Designing a nanobody against a PadR-like regulator

The surface this nanobody covers is mostly helical, with a few loop residues, and mixes oily, aromatic and charged side chains. It belongs to a PadR-like family transcriptional regulator from Actinomycetes. All structures and outcomes here are model predictions, and none comes from an experiment.

Target sequence: MLLAVLEPGPLHGYAVIEALRQRSGGRFDLPTGTVYPALRALERAGHLSGDWSTVGGRKRRTYQLTGSGRRALAAERTEWRAYSSALDATLAEAT

Starting binder: DVQLQASGGGSVQAGGSLRLSCVASQNLDQFDVMGWYRQVPGSQRERVALIRDDRTDYAGSVEGRFTISRDNAKNSIYLQMNNLKPEDSAVYYCRAYGLAFYWGQGTQVTVSS

Backbone model:
């Protein structure tokens, strides 16, 4: 999910949290204490890079996908699509 | 950073029961879907059970015998396996999908006839 929200372009940490919430329809309405460690883990894995910038006199860290991050996102999409299809088929049968 | 620790495997006679546990190192609210897979040597991992909120999905071969459940307070999911058969023998893996995709370490289940 994190890699997917960063695919369109770089985002700072709070914008990532908002994008997760919006794109998941509220499913991923998560606190900074949960999201920021996951961003740092993906950065350590080489899937993200982060840069400091100053906006309005405030420093913030902006994250973007690396080439490794884009490849990981493609693999995640394949598996996620298969997984969602299984659960969606179950829901369709119940309705 | 996120770790999934599976346990509860072992040896049991056919018709017996086991309960597998998978403990996450972090709060489960970062996961949308969690589940159990199994693998017999020389084969691909196969889906056993999935859980998303109060919704579950089972492979046909285990439906009615296995139950997946979730305990957010313990950061855990479980697989209750009843009426075990020799063909249920495999290494069982937990998996989580959310902010990213994660696998747990496997736990061996062996069912003797």
């Amino acid at each position: 999910m994190l890699l997917a929200v960063l695919e369109p372009g770089p985002l700072h940490g709070y914008a990532v949290i908002e994008a997760l919430r919006q794109r998941s329809g509220g499913r991923f309405d998560l606190p900074t204490g949960t999201v920021y460690p996951a961003l740092r883990a993906l950065e350590r894995a080489g899937h993200l890079s982060g840069d400091w910038s100053t906006v309005g006199g405030r420093k913030r860290r902006t994250y973007q996908l690396t080439g490794s991050g884009r490849r990981a996102l493609a693999a995640e999409r394949t598996e996620w699509r298969a997984y969602s299809s299984a659960l969606d088929a179950t829901l369709a049968e119940a309705t | 950073d996120v770790q999934l620790q599976a346990s509860g495997g072992g040896s049991v006679q056919a018709g017996g029961s086991l309960r597998l546990s998978c403990v996450a190192s972090q709060n489960l609210d970062q996961f949308d879907v969690m589940g159990w897979y199994r693998q017999v040597p020389g084969s691909q991992r196969e889906r056993v059970a999935l859980i998303r909120d109060d919704r579950t999905d089972y492979a046909g071969s285990v439906e009615g015998r296995f139950t997946i459940s979730r305990d957010n307070a313990k950061n855990s999911i479980y697989l209750q396996m009843n009426n075990l058969k020799p063909e249920d023998s495999a290494v069982y893996y937990c998996r989580a999908y959310g902010l990213a995709f994660y696998w747990g370490q496997g736990t061996q289940v062996t069912v003797s006839s």

Numbering is sequential along each chain, with no antibody scheme. Each step makes substitutions in the baseline, the best binder so far.

Step 1. Q30 in CDR1 rests on target T34, L50 in CDR2 lies against target Y83, and A100 in CDR3 grazes target M1 and E76. Is Q30N+L50F+A100N deleterious to binding? Prediction: no, it is advantageous, and becomes the baseline. N30 only brushes the target, F50 stays on Y83, and N100 reaches target L42. That added contact may help, but no substitution can be credited alone.

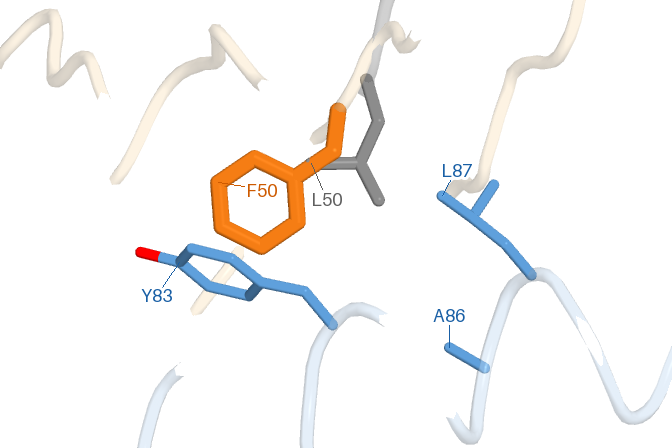
L50F beside target Y83, A86 and L87, with the old side chain gray, the new one orange and the target blue. The close-ups each come from a single predicted structure, whose polar contacts are dashed; the text follows the consensus of the predictions, so the two can differ.

Step 2. R55 in CDR2 has no stable target contact in this baseline. Does R55Y weaken or strengthen the association? Prediction: it weakens it. The variant cannot be placed reliably, and the contacts do not explain the loss.

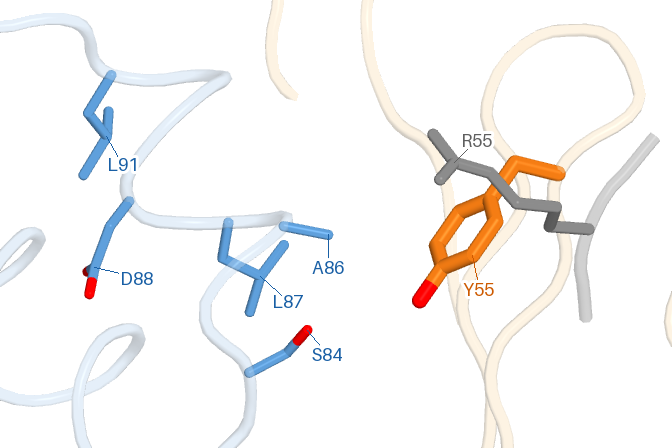
R55Y with target S84, A86, L87, D88 and L91.

Step 3. F50 lies against target Y83, and F50L restores the original leucine. True or false: relative to the baseline, F50L would favor binding? Prediction: true, and it is carried forward. L50 keeps the Y83 contact, while binder D57 gains one with target A86. The smaller side chain may let CDR2 settle closer. The earlier gain evidently comes from Q30N, A100N or both.

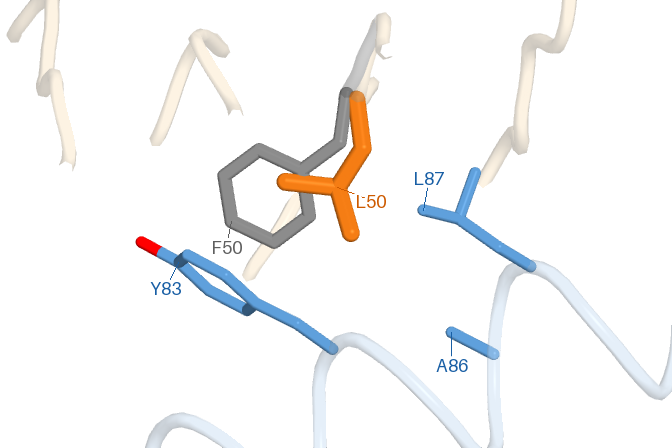
F50L with target Y83, A86 and L87.

Step 4. G98 in CDR3 just brushes target M1. Is G98S deleterious to binding? Prediction: yes, severely, and no dependable pose emerges. Glycine allows tight turns and close approaches, so this loop may tolerate no side chain here.

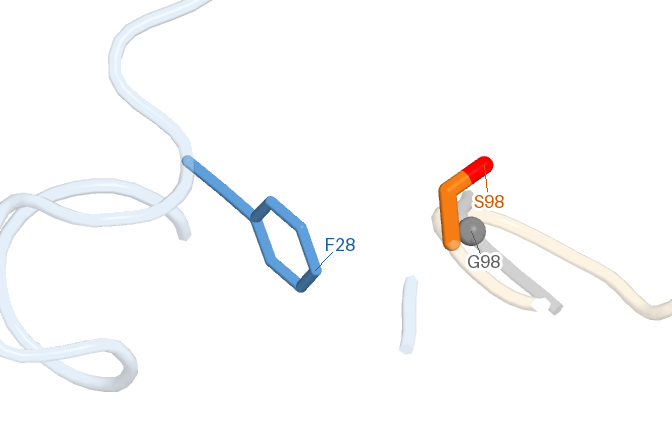
G98S near target F28.

Step 5. Y97 in CDR3 lies against target M1, E76 and W80, hydrogen-bonding to E76 and the M1 backbone. Does Y97K weaken or strengthen the association? Prediction: it weakens it greatly. K97 retains only W80, and binder V33 and Y37 lose their contacts with target Y83. A flexible, charged chain probably cannot replace both the broad ring and its hydroxyl.

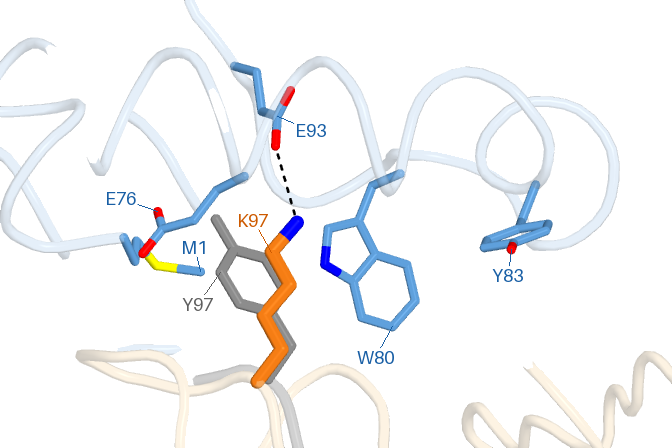
Y97K with target M1, E76, W80, Y83 and E93.

Step 6. F31 in CDR1 makes a backbone hydrogen bond to target R27. True or false: F31A would favor binding? Prediction: false; it would strongly disfavor it. The variant's placement is uncertain. Alanine could make the same backbone bond, so the ring may matter by holding CDR1 in shape.

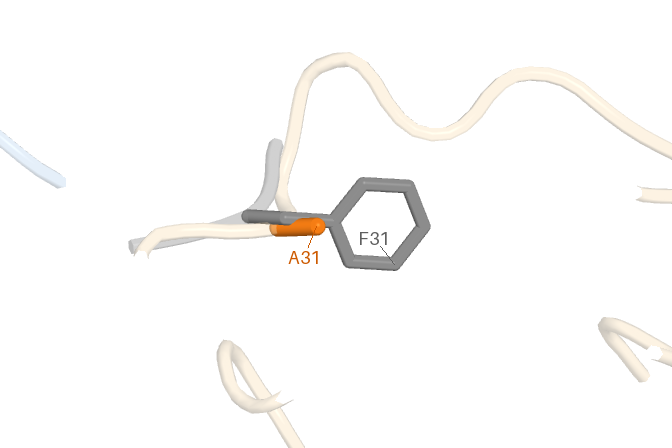
F31A, with no target residue close enough to be drawn.

Step 7. D32 in CDR1 sits against target F28 and W80. Is D32E deleterious to binding? Prediction: yes. E32 keeps W80 but loses F28, and binder D29 loses its backbone hydrogen bond to target R27, although binder D53 gains a salt bridge there. With the charge unchanged, the extra length is the likely problem.

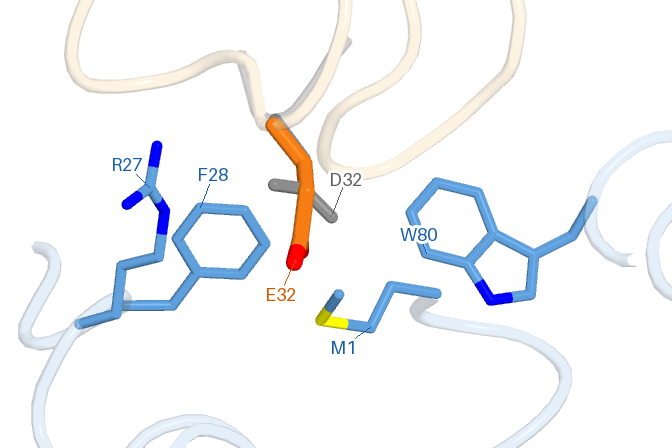
D32E with target M1, R27, F28 and W80.

Step 8. V33 in CDR1 presses against target W80 and Y83. Does V33A weaken or strengthen the association? Prediction: it strengthens it greatly, giving a new baseline. A33 touches only Y83. Binder D32 now hydrogen-bonds to Y83 as binder Y37 stops doing so, and framework D1 reaches target P37 and A38. Removing valine's branches probably lets the binder seat more comfortably against the aromatic rings.

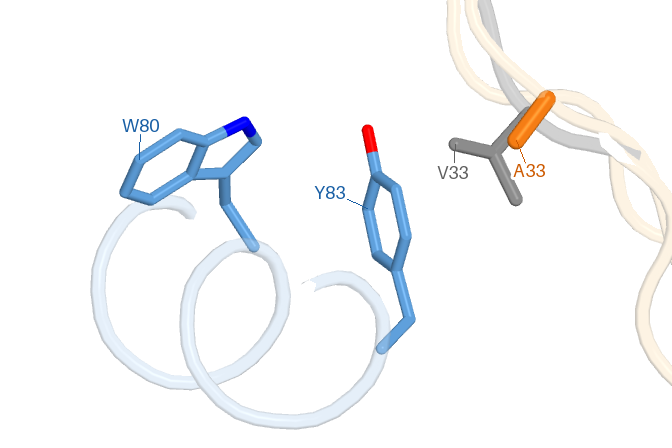
V33A with target W80 and Y83.

Step 9. In this baseline, R55 rests on target L91. True or false: R55G would favor binding? Prediction: false; it would sharply disfavor it, leaving no trustworthy pose. Arginine's long chain may cover L91 or support CDR2 in a way that neither glycine nor tyrosine reproduces.

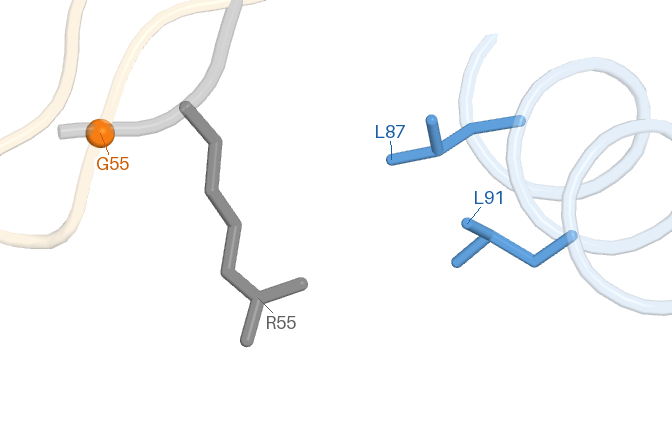
R55G with target L87 and L91.

Step 10. D32 touches target F28 and hydrogen-bonds to Y83, while in CDR3, N100 contacts target L42 and Y102 grazes target A38. Is D32I+N100T+Y102F deleterious to binding? Prediction: yes, severely. I32 lies against target M1, F28 and W80, T100 keeps L42, and F102 makes no lasting contact. Hydrogen bonds from position 32 to Y83 and from binder R52 to target S84 disappear. The new greasy contacts may not repay those losses, though no substitution is isolated.

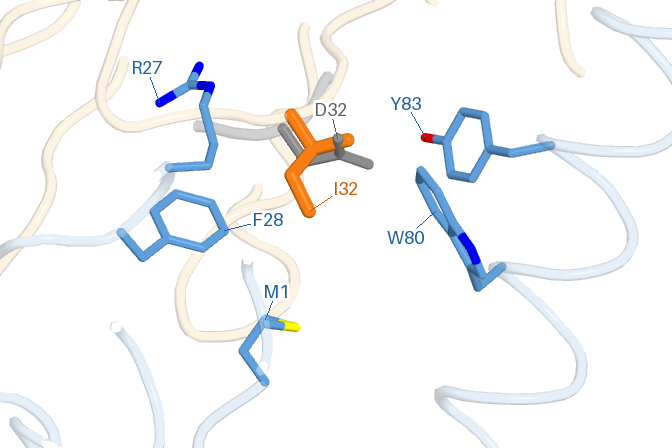
D32I with target M1, R27, F28, W80 and Y83.

Step 11. A33 sits against target Y83. Does A33E weaken or strengthen the association? Prediction: it weakens it greatly, and the complex cannot be modelled with confidence. Glutamate probably forces bulk and a poorly solvated charge into a space where even valine seems too large.

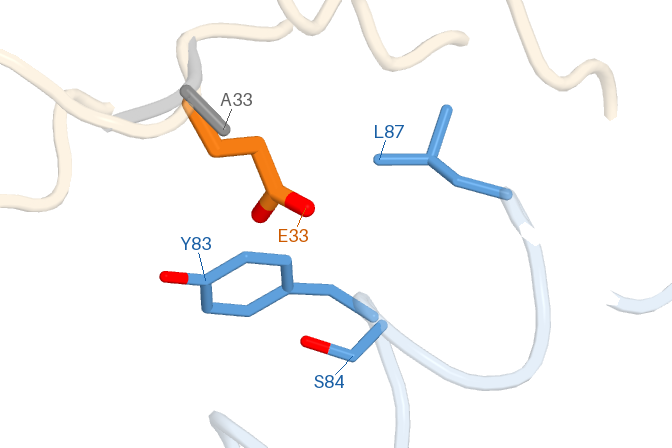
A33E laid onto the baseline's pose, with target Y83, S84 and L87.

Step 12. N30 lightly touches target F28, L30 and T34. True or false: N30Y would favor binding? Prediction: false; it would strongly disfavor it. Y30 settles on target L30, but the binder shifts, losing the D32 bond to target Y83 and the D1 contacts with target P37 and A38. The ring seems to win its contact by displacing the rest.

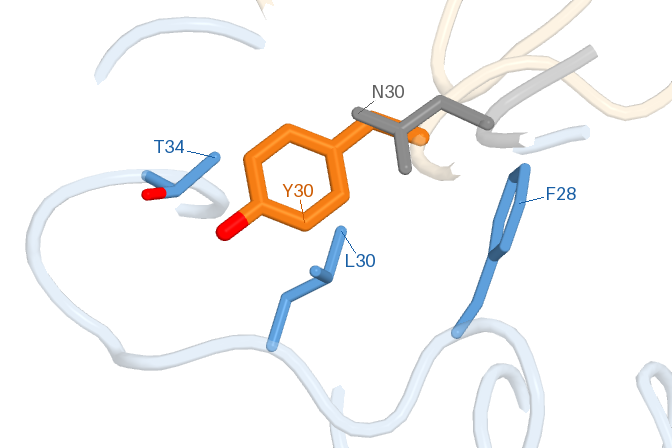
N30Y with target F28, L30 and T34.

Step 13. F31 bonds through its backbone to target R27, R52 in CDR2 hydrogen-bonds to target S84 and leans on L87, and F101 in CDR3 lies across target E76 and E79. Is F31Y+R52H+F101Q deleterious to binding? Prediction: yes, severely, with no reliable pose. Histidine lacks arginine's reach and glutamine lacks a ring, but the blame cannot be divided.

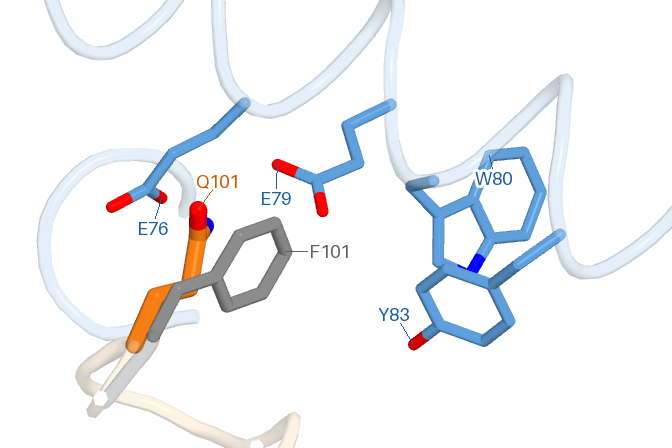
F101Q laid onto the baseline's pose, with target E76, E79, W80 and Y83.

Step 14. D57 in CDR2 touches target A86 and hydrogen-bonds to T90. Does D57N weaken or strengthen the association? Prediction: it weakens it. N57 stays on A86 and bonds to its backbone, giving up T90. A carboxylate is probably the better acceptor for the threonine hydroxyl.

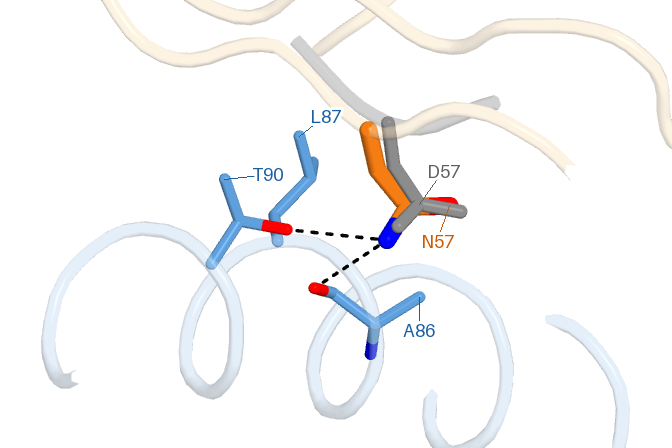
D57N with target A86, L87 and T90.

Step 15. R55 rests on target L91, R95 in CDR3 forms a salt bridge with target E79, and G98 grazes target M1. True or false: R55Y+R95H+G98Y would favor binding? Prediction: false; it would heavily disfavor it, and the pose is unresolved. Tyrosine at 55 and a side chain at 98 each fare poorly in earlier steps, so the cost of swapping R95 for a mostly neutral histidine is unknown.

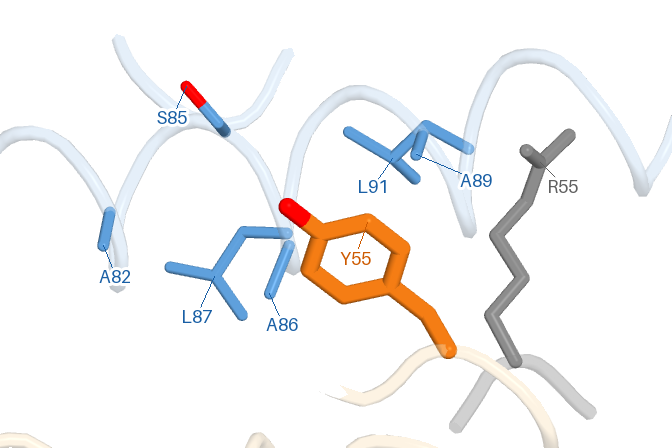
R55Y with target A82, S85, A86, L87, A89 and L91.

Step 16. F101 lies across target E76 and E79. Is F101K deleterious to binding? Prediction: yes, severely. K101 only skims E79, and binder Y97 loses its hydrogen bond to that residue. Despite the negative charges, this patch seems to prefer a flat ring that can cover the glutamates' carbon chains.

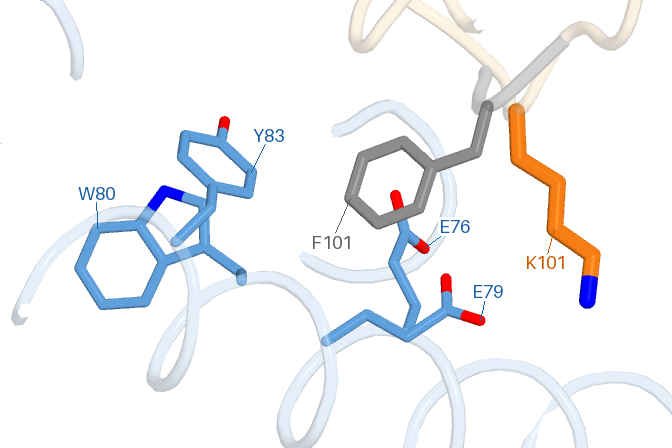
F101K with target E76, E79, W80 and Y83.

Step 17. L99 in CDR3 forms backbone-to-backbone hydrogen bonds with target M1 and L2, and nestles among target L2, L20, L30, T34, V35 and A38. Does L99P weaken or strengthen the association? Prediction: it weakens it greatly, and no credible pose remains. Proline lacks a backbone NH and leucine's reach, so it probably spoils both the pairing and the pocket fit.

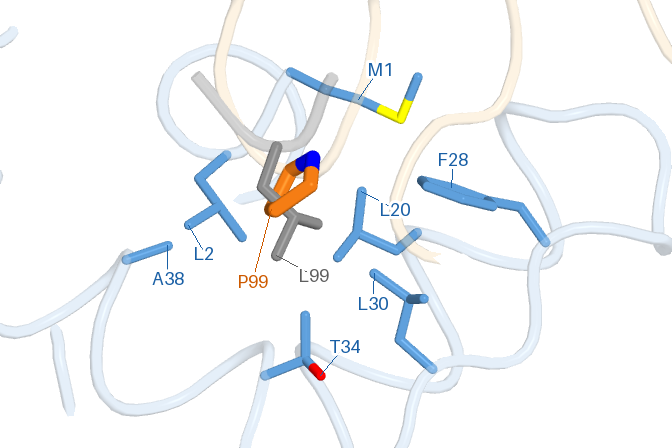
L99P with target M1, L2, L20, F28, L30, T34 and A38.

The best design is the baseline from step 8, carrying Q30N+V33A+A100N. It is predicted to bind far better than the start, with a confidently modelled interface.

Final binder: DVQLQASGGGSVQAGGSLRLSCVASQNLDNFDAMGWYRQVPGSQRERVALIRDDRTDYAGSVEGRFTISRDNAKNSIYLQMNNLKPEDSAVYYCRAYGLNFYWGQGTQVTVSS

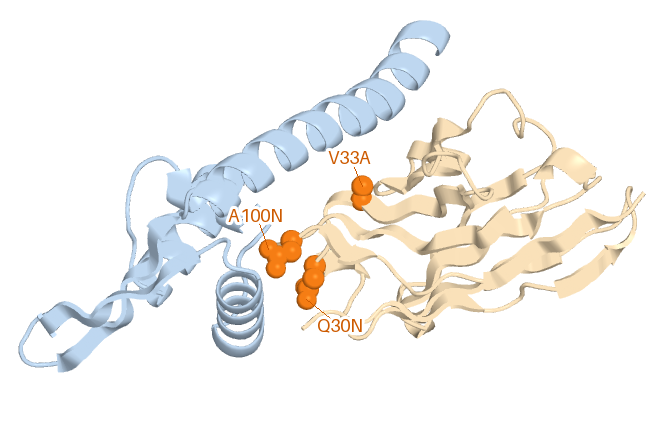
The final complex, with the target pale blue, the binder pale orange and the side chains that differ from the start as orange spheres.

The predictions favor a CDR3 with leucine at 99 in the target's largely oily pocket, its backbone paired with target M1 and L2, and glycine just before it. Around target E76 and E79, they favor the rings of binder Y97 and F101. Binder R95 supplies a salt bridge and N100 contacts target L42, though neither is tested alone.

Against target Y83, the predictions favor modest side chains: alanine at binder position 33, leucine at 50, and a short, hydrogen-bonding aspartate at 32. The best CDR1 also has asparagine at 30 and phenylalanine at 31. Along target S84 to L91, the best CDR2 keeps the long arginines at 52 and 55 and the aspartate at 57.

They disfavor extra bulk at binder positions 30, 32, 33, 50 and 98, trimming F31 or R55, proline at 99, and trading the CDR3 rings at 97 and 101 for lysine, even with acidic target residues nearby.